Substitutions in a nanobody designed against a PqqD family protein

The starting design is a nanobody (VHH) modelled against a PqqD family protein from Eubacteriales. Its CDR2 runs alongside a target strand and reaches into neighbouring helices, with CDR1, CDR3 and the framework at the edges of the interface. All structures are predicted, and every effect on binding is a computational judgement of the modelled interface, not a measurement.

Target sequence: MKYTKTISIDSLVRRAEYIDAADLNGEKVMMNLDKGRYFALNEVGSRIWDMMDRPLTVRDIVDAMTREYEIDEQSCAKEVLAFLGKMYDEELISVG

Starting nanobody sequence: EVQLVESGGGLVQAGGSLRLSCVASGITLGINTLAWYRQPPGNERDWVATIDPFGTMYADSVKGRFTVSRDNAKNTLYLQMNSLEPEDTATYYCWDEDYDIWGQGTLVTVSS

Structure prediction before any mutation:
Amino acid sequence: MKYTKTISIDSLVRRAEYIDAADLNGEKVMMNLDKGRYFALNEVGSRIWDMMDRPLTVRDIVDAMTREYEIDEQSCAKEVLAFLGKMYDEELISVG
Amino acid sequence: EVQLVESGGGLVQAGGSLRLSCVASGITLGINTLAWYRQPPGNERDWVATIDPFGTMYADSVKGRFTVSRDNAKNTLYLQMNSLEPEDTATYYCWDEDYDIWGQGTLVTVSS
């Protein structure tokens, strides 16, 4: 399965309008019904999901994460981009 | 020098449980994106589960039965497998997506 490499640090991202997340034992659980896969977001992933309530850049997300966690910017950006790419492939977010 | 080594496979009756481990050496798993794949006898390698710093994702076939987790203190990725079925029989591989490194696999056989 090929991943779309259209998301960059400057990309504008937002969670998809019709996706609802359910809280389950401290995790947010969501599914794209058409694709039959589901995500269970931990506390950190849930914060990123909540940030995407309105459009923001990947850089904005990375900046927020590096302020709150002991992680270097390069490693954080790498993992955030990979994470958002997976969410985009599952149609959970849109890229403007 | 860089290795992922799976363990915990074996023979188990249907309905049983197993926990697989994948121990990394030469690298730190850290916040890497890690996955479990499985290859049933005579078939292609299928995706099972993925874990990254933000959450987990599972194939429909294992939803609710399998749980992926990591213990960074032990540099180890786990796969807890419950309610095992004969169709879960496969060689299970761990994969570090960030380094593109695979383990050698551990065989799980589920008998009815």
């Amino acid at each position: 399965m090929k991943y779309t490499k259209t998301i960059s640090i400057d990309s504008l991202v937002r969670r998809a309008e019709y996706i609802d997340a359910a809280d389950l034992n401290g995790e947010k659980v969501m599914m794209n019904l058409d694709k039959g896969r589901y995500f269970a977001l931990n506390e950190v992933g849930s914060r990123i999901w909540d940030m995407m309530d309105r459009p923001l850049t990947v850089r904005d997300i990375v900046d927020a994460m590096t302020r709150e966690y002991e992680i270097d910017e390069q490693s954080c950006a790498k993992e955030v981009l990979a994470f958002l790419g997976k969410m985009y492939d599952e149609e959970l977010i849109s890229v403007g | 020098e860089v290795q992922l080594v799976e363990s915990g496979g074996g023979l188990v009756q249907a309905g049983g449980s197993l926990r697989l481990s994948c121990v990394a050496s030469g690298i730190t798993l850290g916040i890497n994106t890690l996955a479990w794949y499985r290859q049933p006898p005579g078939n292609e390698r299928d995706w099972v589960a993925t874990i990254d710093p933000f959450g987990t994702m599972y194939a429909d076939s294992v939803k609710g039965r399998f749980t992926v987790s990591r213990d960074n203190a032990k540099n180890t990725l786990y796969l807890q497998m419950n309610s095992l079925e004969p169709e879960d029989t496969a060689t299970y591989y761990c994969w570090d997506e960030d380094y593109d490194i695979w383990g050698q696999g551990t065989l799980v056989t589920v008998s009815s």

Numbering is sequential along each chain and follows no antibody scheme. Binder F54 lies among target V44, G45, I48, E79, V80 and F83, while the CDR2 backbone hydrogen bonds to target A40 and N42. Binder E97 forms a salt bridge with target K86. Each candidate is made from and compared with the reference, the best design so far, which is initially the starting design.

The first candidate, T to K at position 33 in CDR1 with Y to D at position 58 in CDR2, is predicted to bind worse. Binder T33 hydrogen bonds to target E79 in the reference, and binder Y58 rests against target Y38. The candidate cannot be placed reliably, so neither its contacts nor the responsible substitution can be identified.

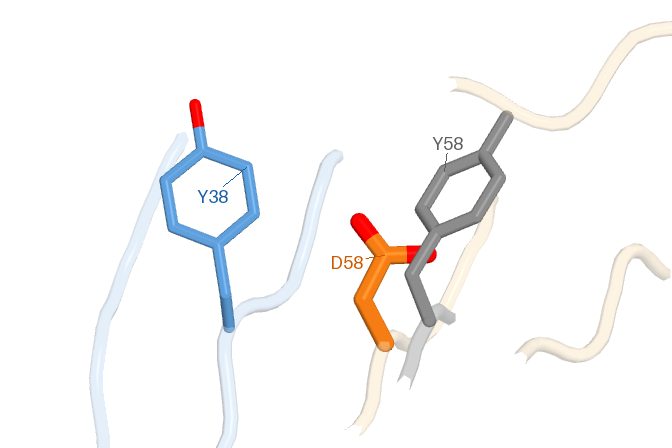
Y to D at position 58 beside target Y38, with the old side chain gray, the new one orange and target residues blue. Throughout, dashed lines are the polar contacts of just the one model drawn; the text counts only contacts that most of the models share.

Changing L to F at position 29 in CDR1 leaves predicted binding about the same. Neither side chain touches the target consistently, although binder Y58 gains a backbone hydrogen bond with target Y38. The substitution is not kept.

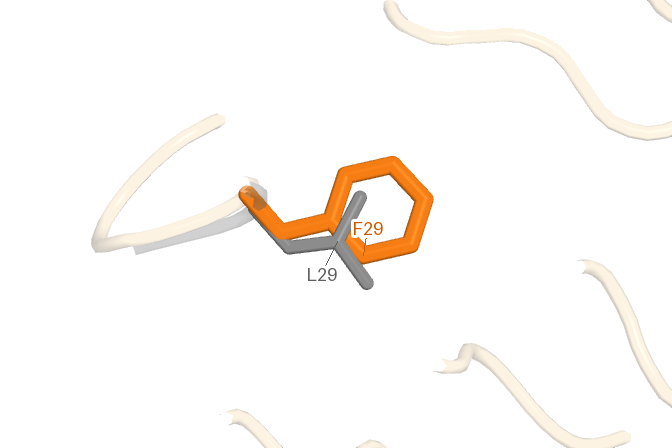
L to F at position 29, with no target residue near enough to draw.

D to F at position 98 in CDR3 is predicted to diminish binding. The aspartate lies against target K78 and close to the like charge of E79. Removing that repulsion might seem helpful, but the model is unsure where this candidate sits. A bulky hydrophobic ring may suit the charged patch poorly.

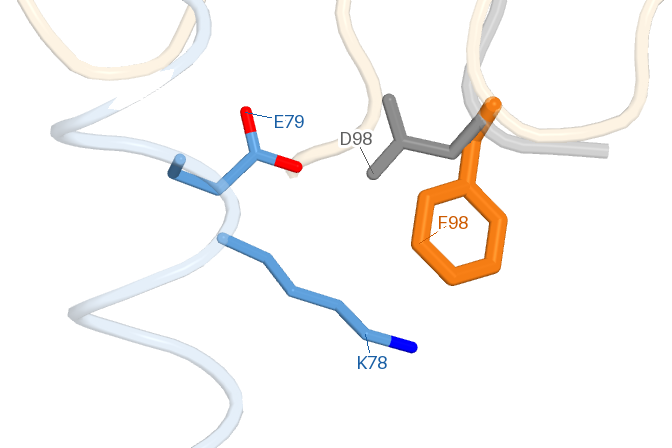
D to F at position 98, with target K78 and E79.

A candidate with Y to F at position 58 and D to G at position 98 is also predicted to bind worse. It removes a hydroxyl from the ring beside target Y38 and the acidic side chain beside target K78. No dependable placement emerges, leaving the two effects unresolved.

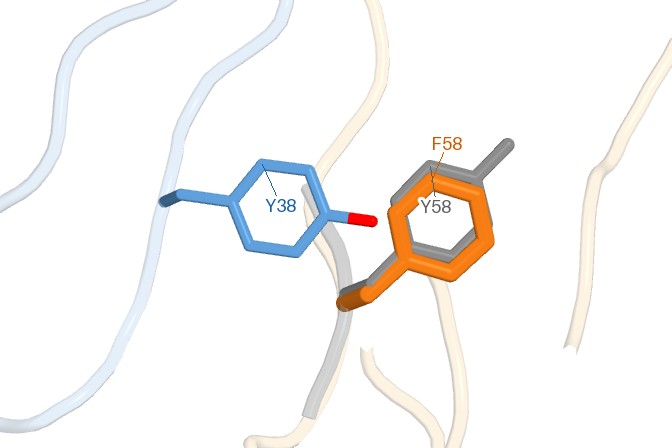
Y to F at position 58, with target Y38.

With P to A at position 53 in CDR2, predicted binding is essentially unchanged. Alanine keeps the backbone hydrogen bond to target N42 but loses proline's contact with E79, suggesting that this contact contributes little. The starting design remains the reference.

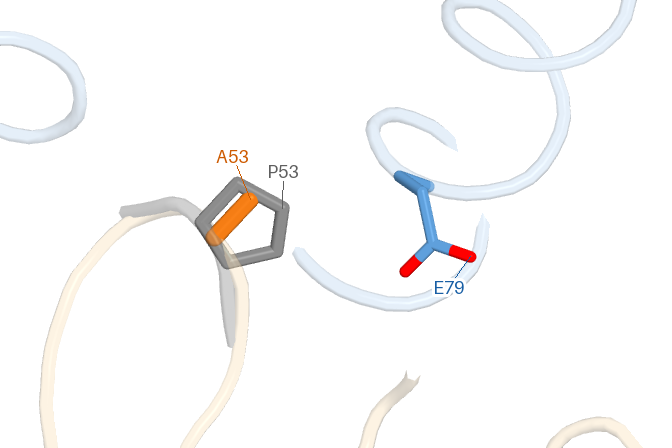
P to A at position 53, with target E79.

Combining L to F at position 29 with Y to K at position 58 is predicted to boost binding. Binder F29 still makes no consistent contact, while K58 lies against target Y38 and pairs with its backbone. Since F29 alone was neutral, the lysine is the likelier contributor, perhaps because its long side chain suits an aromatic neighbour. The backbone bond also appeared with F29 alone, so it does not explain the gain. Both substitutions enter the reference.

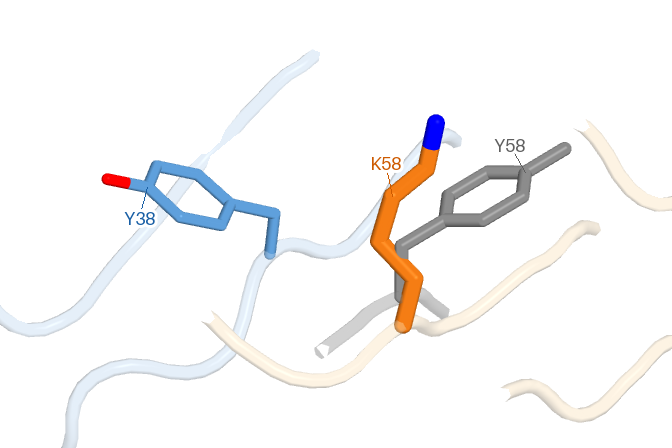
Y to K at position 58, with target Y38.

N to S at position 32 and T to V at position 33, both in CDR1, together give a candidate predicted to bind worse. Binder N32 only grazes target E79, whereas T33 hydrogen bonds to it. Valine's lack of a hydroxyl may matter, but the candidate's position is too uncertain to tell.

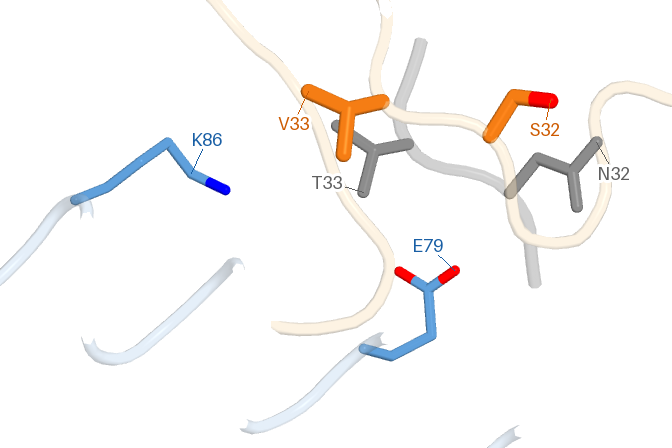
T to V at position 33 and N to S at position 32, with target E79 and K86.

The candidate carrying G to A at position 55 in CDR2 is predicted to bind better. Glycine merely brushes target A40, L41 and N42, whereas alanine settles against L41. The added methyl group plausibly fills a small hydrophobic gap, although binder F54 loses contact with target G45. This becomes the reference.

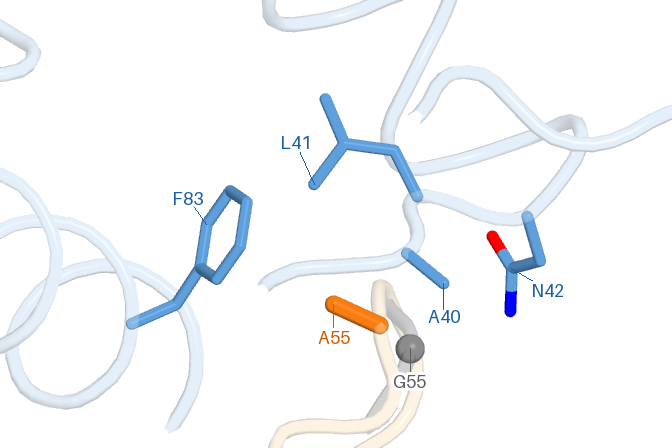
G to A at position 55, with target A40, L41, N42 and F83.

D to W at position 52 with A to G at position 59, both in CDR2, is predicted to boost binding greatly. Binder D52 scarcely reaches target F83, but tryptophan lies against F83 and K86 and hydrogen bonds to the F83 backbone. Position 59 stays at the margin, near target G36 and now Y38. The large ring is therefore the likelier source of the gain, though it is not tested alone.

The surrounding contacts also shift. Binder I31 moves from target I71 to K78, binder P53 meets target A82, and binder F54 regains target G45. The hydrogen bonds from binder T33 to target E79 and from binder P53 to target N42 disappear. Both substitutions are carried forward.

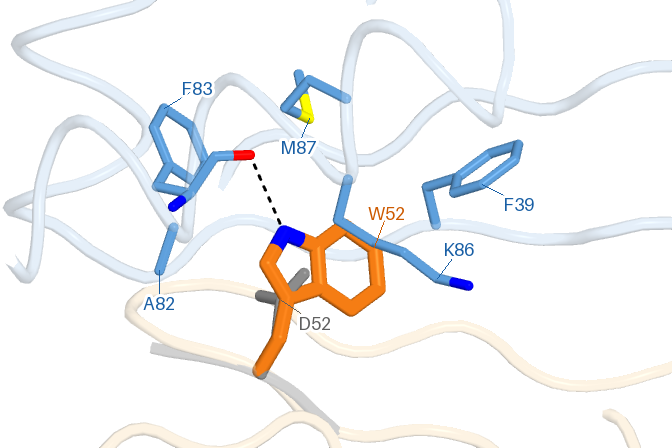
D to W at position 52, with the old binder laid onto the new pose, beside target F39, A82, F83, K86 and M87.

Pairing T to E at position 33 with T to L at position 56 in CDR2 is predicted to diminish binding. Binder T33 now lies against target K86, and glutamate adds a salt bridge there, but binder E97 loses its own bridge to that lysine. The new bridge may thus only replace the old. Binder L56 keeps the backbone bond to target A40 and adds side-chain contact with it, with no net benefit for the pair.

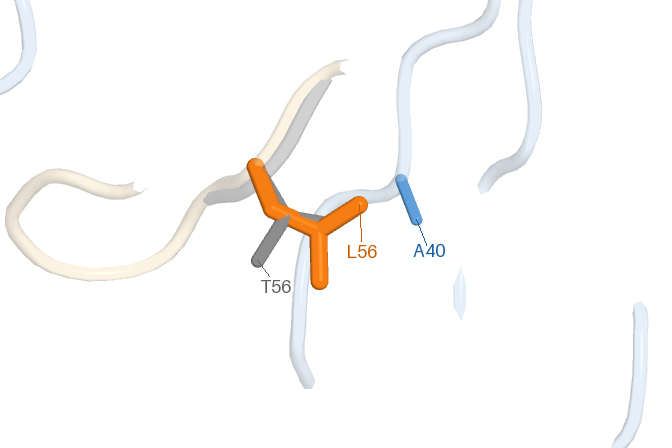
T to L at position 56, with target A40.

With W to D at position 52 and M to K at position 57 in CDR2, the candidate is predicted to bind far worse. It gives up the tryptophan against target F83 and K86 and the methionine against target F39 and E90. Charged residues may suit these partly hydrophobic sites poorly, but there is no trustworthy placement to inspect.

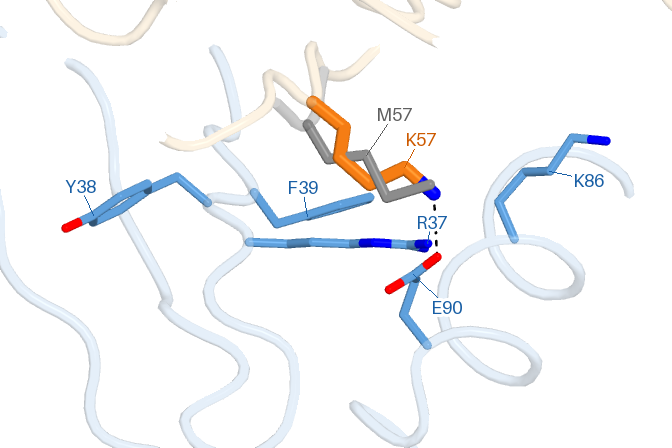
M to K at position 57, with target R37, Y38, F39, K86 and E90.

A to W at position 55 plus T to F at position 56 is predicted to diminish binding sharply. In the reference, binder A55 now touches target F83, and binder T56 pairs with the backbone of target A40. The candidate finds no well-defined position, possibly because the large rings crowd this close-fitting stretch.

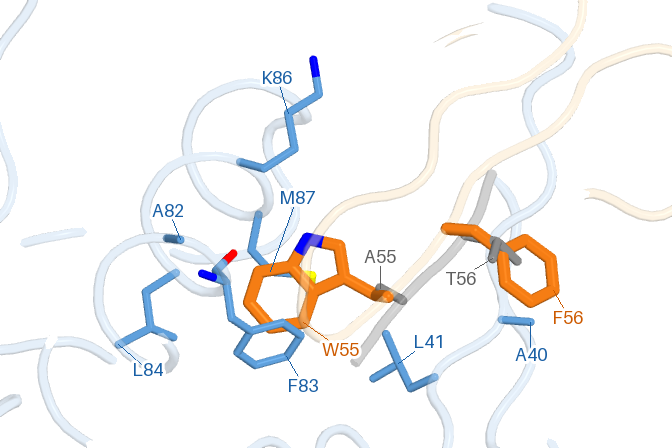
A to W at position 55 and T to F at position 56, laid onto the earlier design's pose, with target A40, L41, F83 and M87.

On its own, F to D at position 54 in CDR2 yields a design predicted to bind far worse. Aspartate retains the backbone bond to target N42, adds another hydrogen bond to it, and still touches V44 and F83. However, it loses contact with G45 and I48 and brings a negative charge close to E79. Binder D60 also loses its backbone bond to target G36. The pocket appears to need hydrophobic bulk more than extra hydrogen bonding.

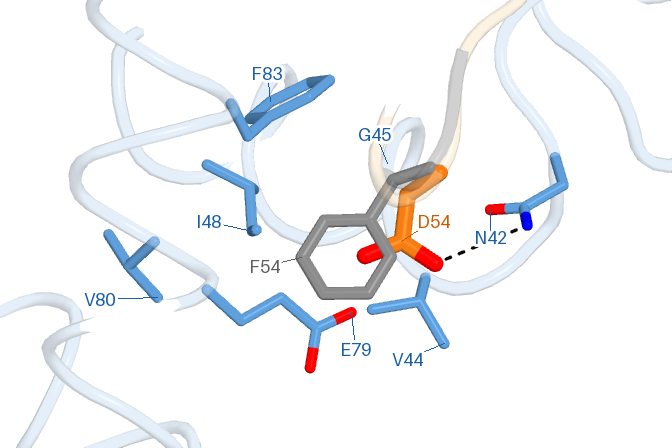
F to D at position 54, with target N42, V44, G45, I48, E79 and F83.

I to V at position 31 in CDR1 with F to L at position 54 is likewise predicted to bind much worse. Valine loses target K78 and only skims E79. Leucine keeps target N42, V44 and F83 but no longer reaches G45, I48 or E79. Binder W52 also loses its hydrogen bond, and binder P53 leaves target A82. Both replacements are hydrophobic but smaller, suggesting that size matters at one or both sites.

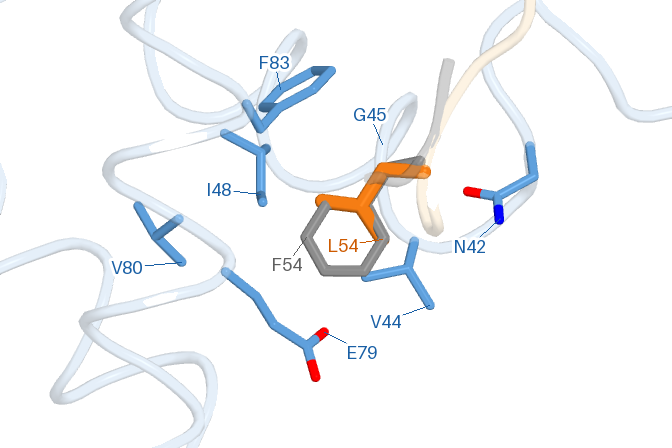
F to L at position 54, with target N42, V44, G45, I48, E79 and F83.

Together, W to S at position 52 and G to T at position 59 are predicted to diminish binding greatly. Serine makes only glancing contact with target N42 and F83, and threonine remains peripheral near target G36. Binder I31 returns to target I71 and binder T33 to target E79, while binder M57 loses target E90. This drift toward the earlier arrangement suggests that tryptophan helps set the reference pose.

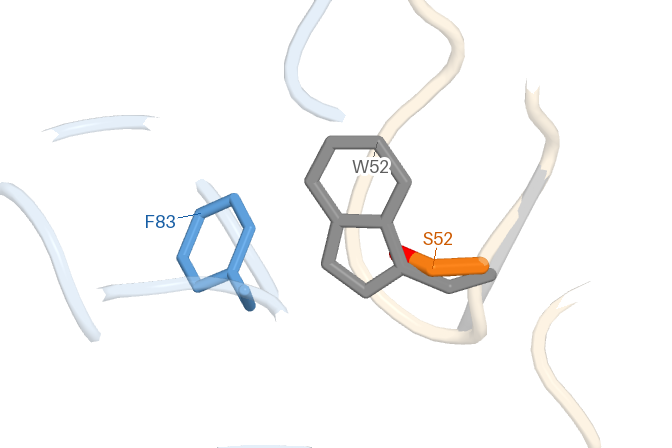
W to S at position 52, with the old binder laid onto the new pose, beside target F83.

A candidate with I to H at position 31 and T to I at position 56 is predicted to bind far worse. Histidine keeps target K78 and E79 and adds a hydrogen bond to E79. Isoleucine retains the backbone bond to target A40 and adds side-chain contact. Although binder D60 loses contact with target Y38, other contacts are gained, and the changes do not explain so large a decline.

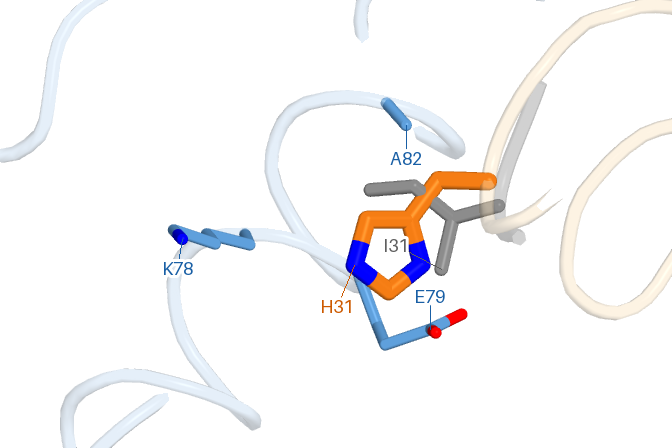
I to H at position 31, with target K78, E79 and A82.

Making W to M at position 52 with M to H at position 57 is predicted to diminish binding markedly. Binder M52 touches target F39, F83 and K86 but lacks tryptophan's hydrogen bond. Binder H57 keeps target F39 and E90 and hydrogen bonds to E90. Binder I31 again slides toward target I71, and binder P53 leaves target A82. A flexible chain may be unable to stand in for the rigid ring, though the histidine could also contribute.

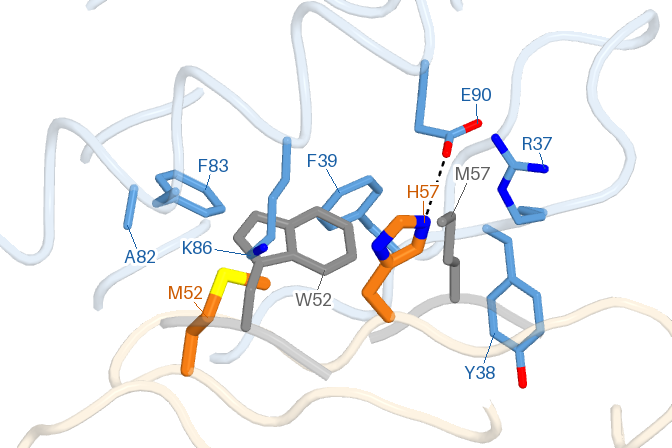
M to H at position 57 and W to M at position 52, with target F39, F83, K86 and E90.

The best design overall carries L to F at position 29, D to W at position 52, G to A at position 55, Y to K at position 58 and A to G at position 59. It is predicted to bind far better than the starting design, and its interface is modelled with confidence.

Final nanobody sequence: EVQLVESGGGLVQAGGSLRLSCVASGITFGINTLAWYRQPPGNERDWVATIWPFATMKGDSVKGRFTVSRDNAKNTLYLQMNSLEPEDTATYYCWDEDYDIWGQGTLVTVSS

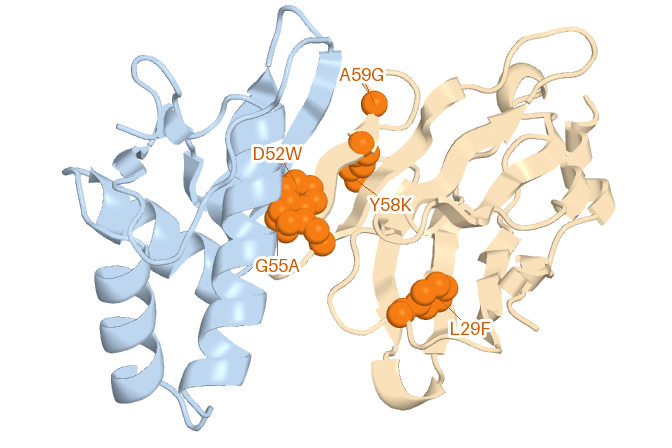
The final complex, with the target pale blue, the binder pale orange and side chains that differ from the start as orange spheres.

For this target, the predictions favor an interface built around CDR2. Binder position 54 calls for a large hydrophobic side chain, here phenylalanine, in the pocket formed by target V44, G45, I48, E79 and F83. They favor tryptophan at position 52 against target F83 and K86, a small alanine at 55, and lysine at 58 beside target Y38. The backbone at binder positions 54, 56, 58 and 60 pairs with target N42, A40, Y38 and G36, respectively. At the edges, the best design keeps binder I31 against target K78 and E79, binder M57 against target F39 and E90, and the salt bridge from binder E97 to target K86.

The clearest thing to avoid is an acidic residue at position 54. The predictions also disfavor shrinking the side chains at 52 or 54, placing large ones at 55 or 56, and replacing binder D98, although most of that evidence comes from paired substitutions. An added hydrogen bond or salt bridge is not by itself a sign of better predicted binding.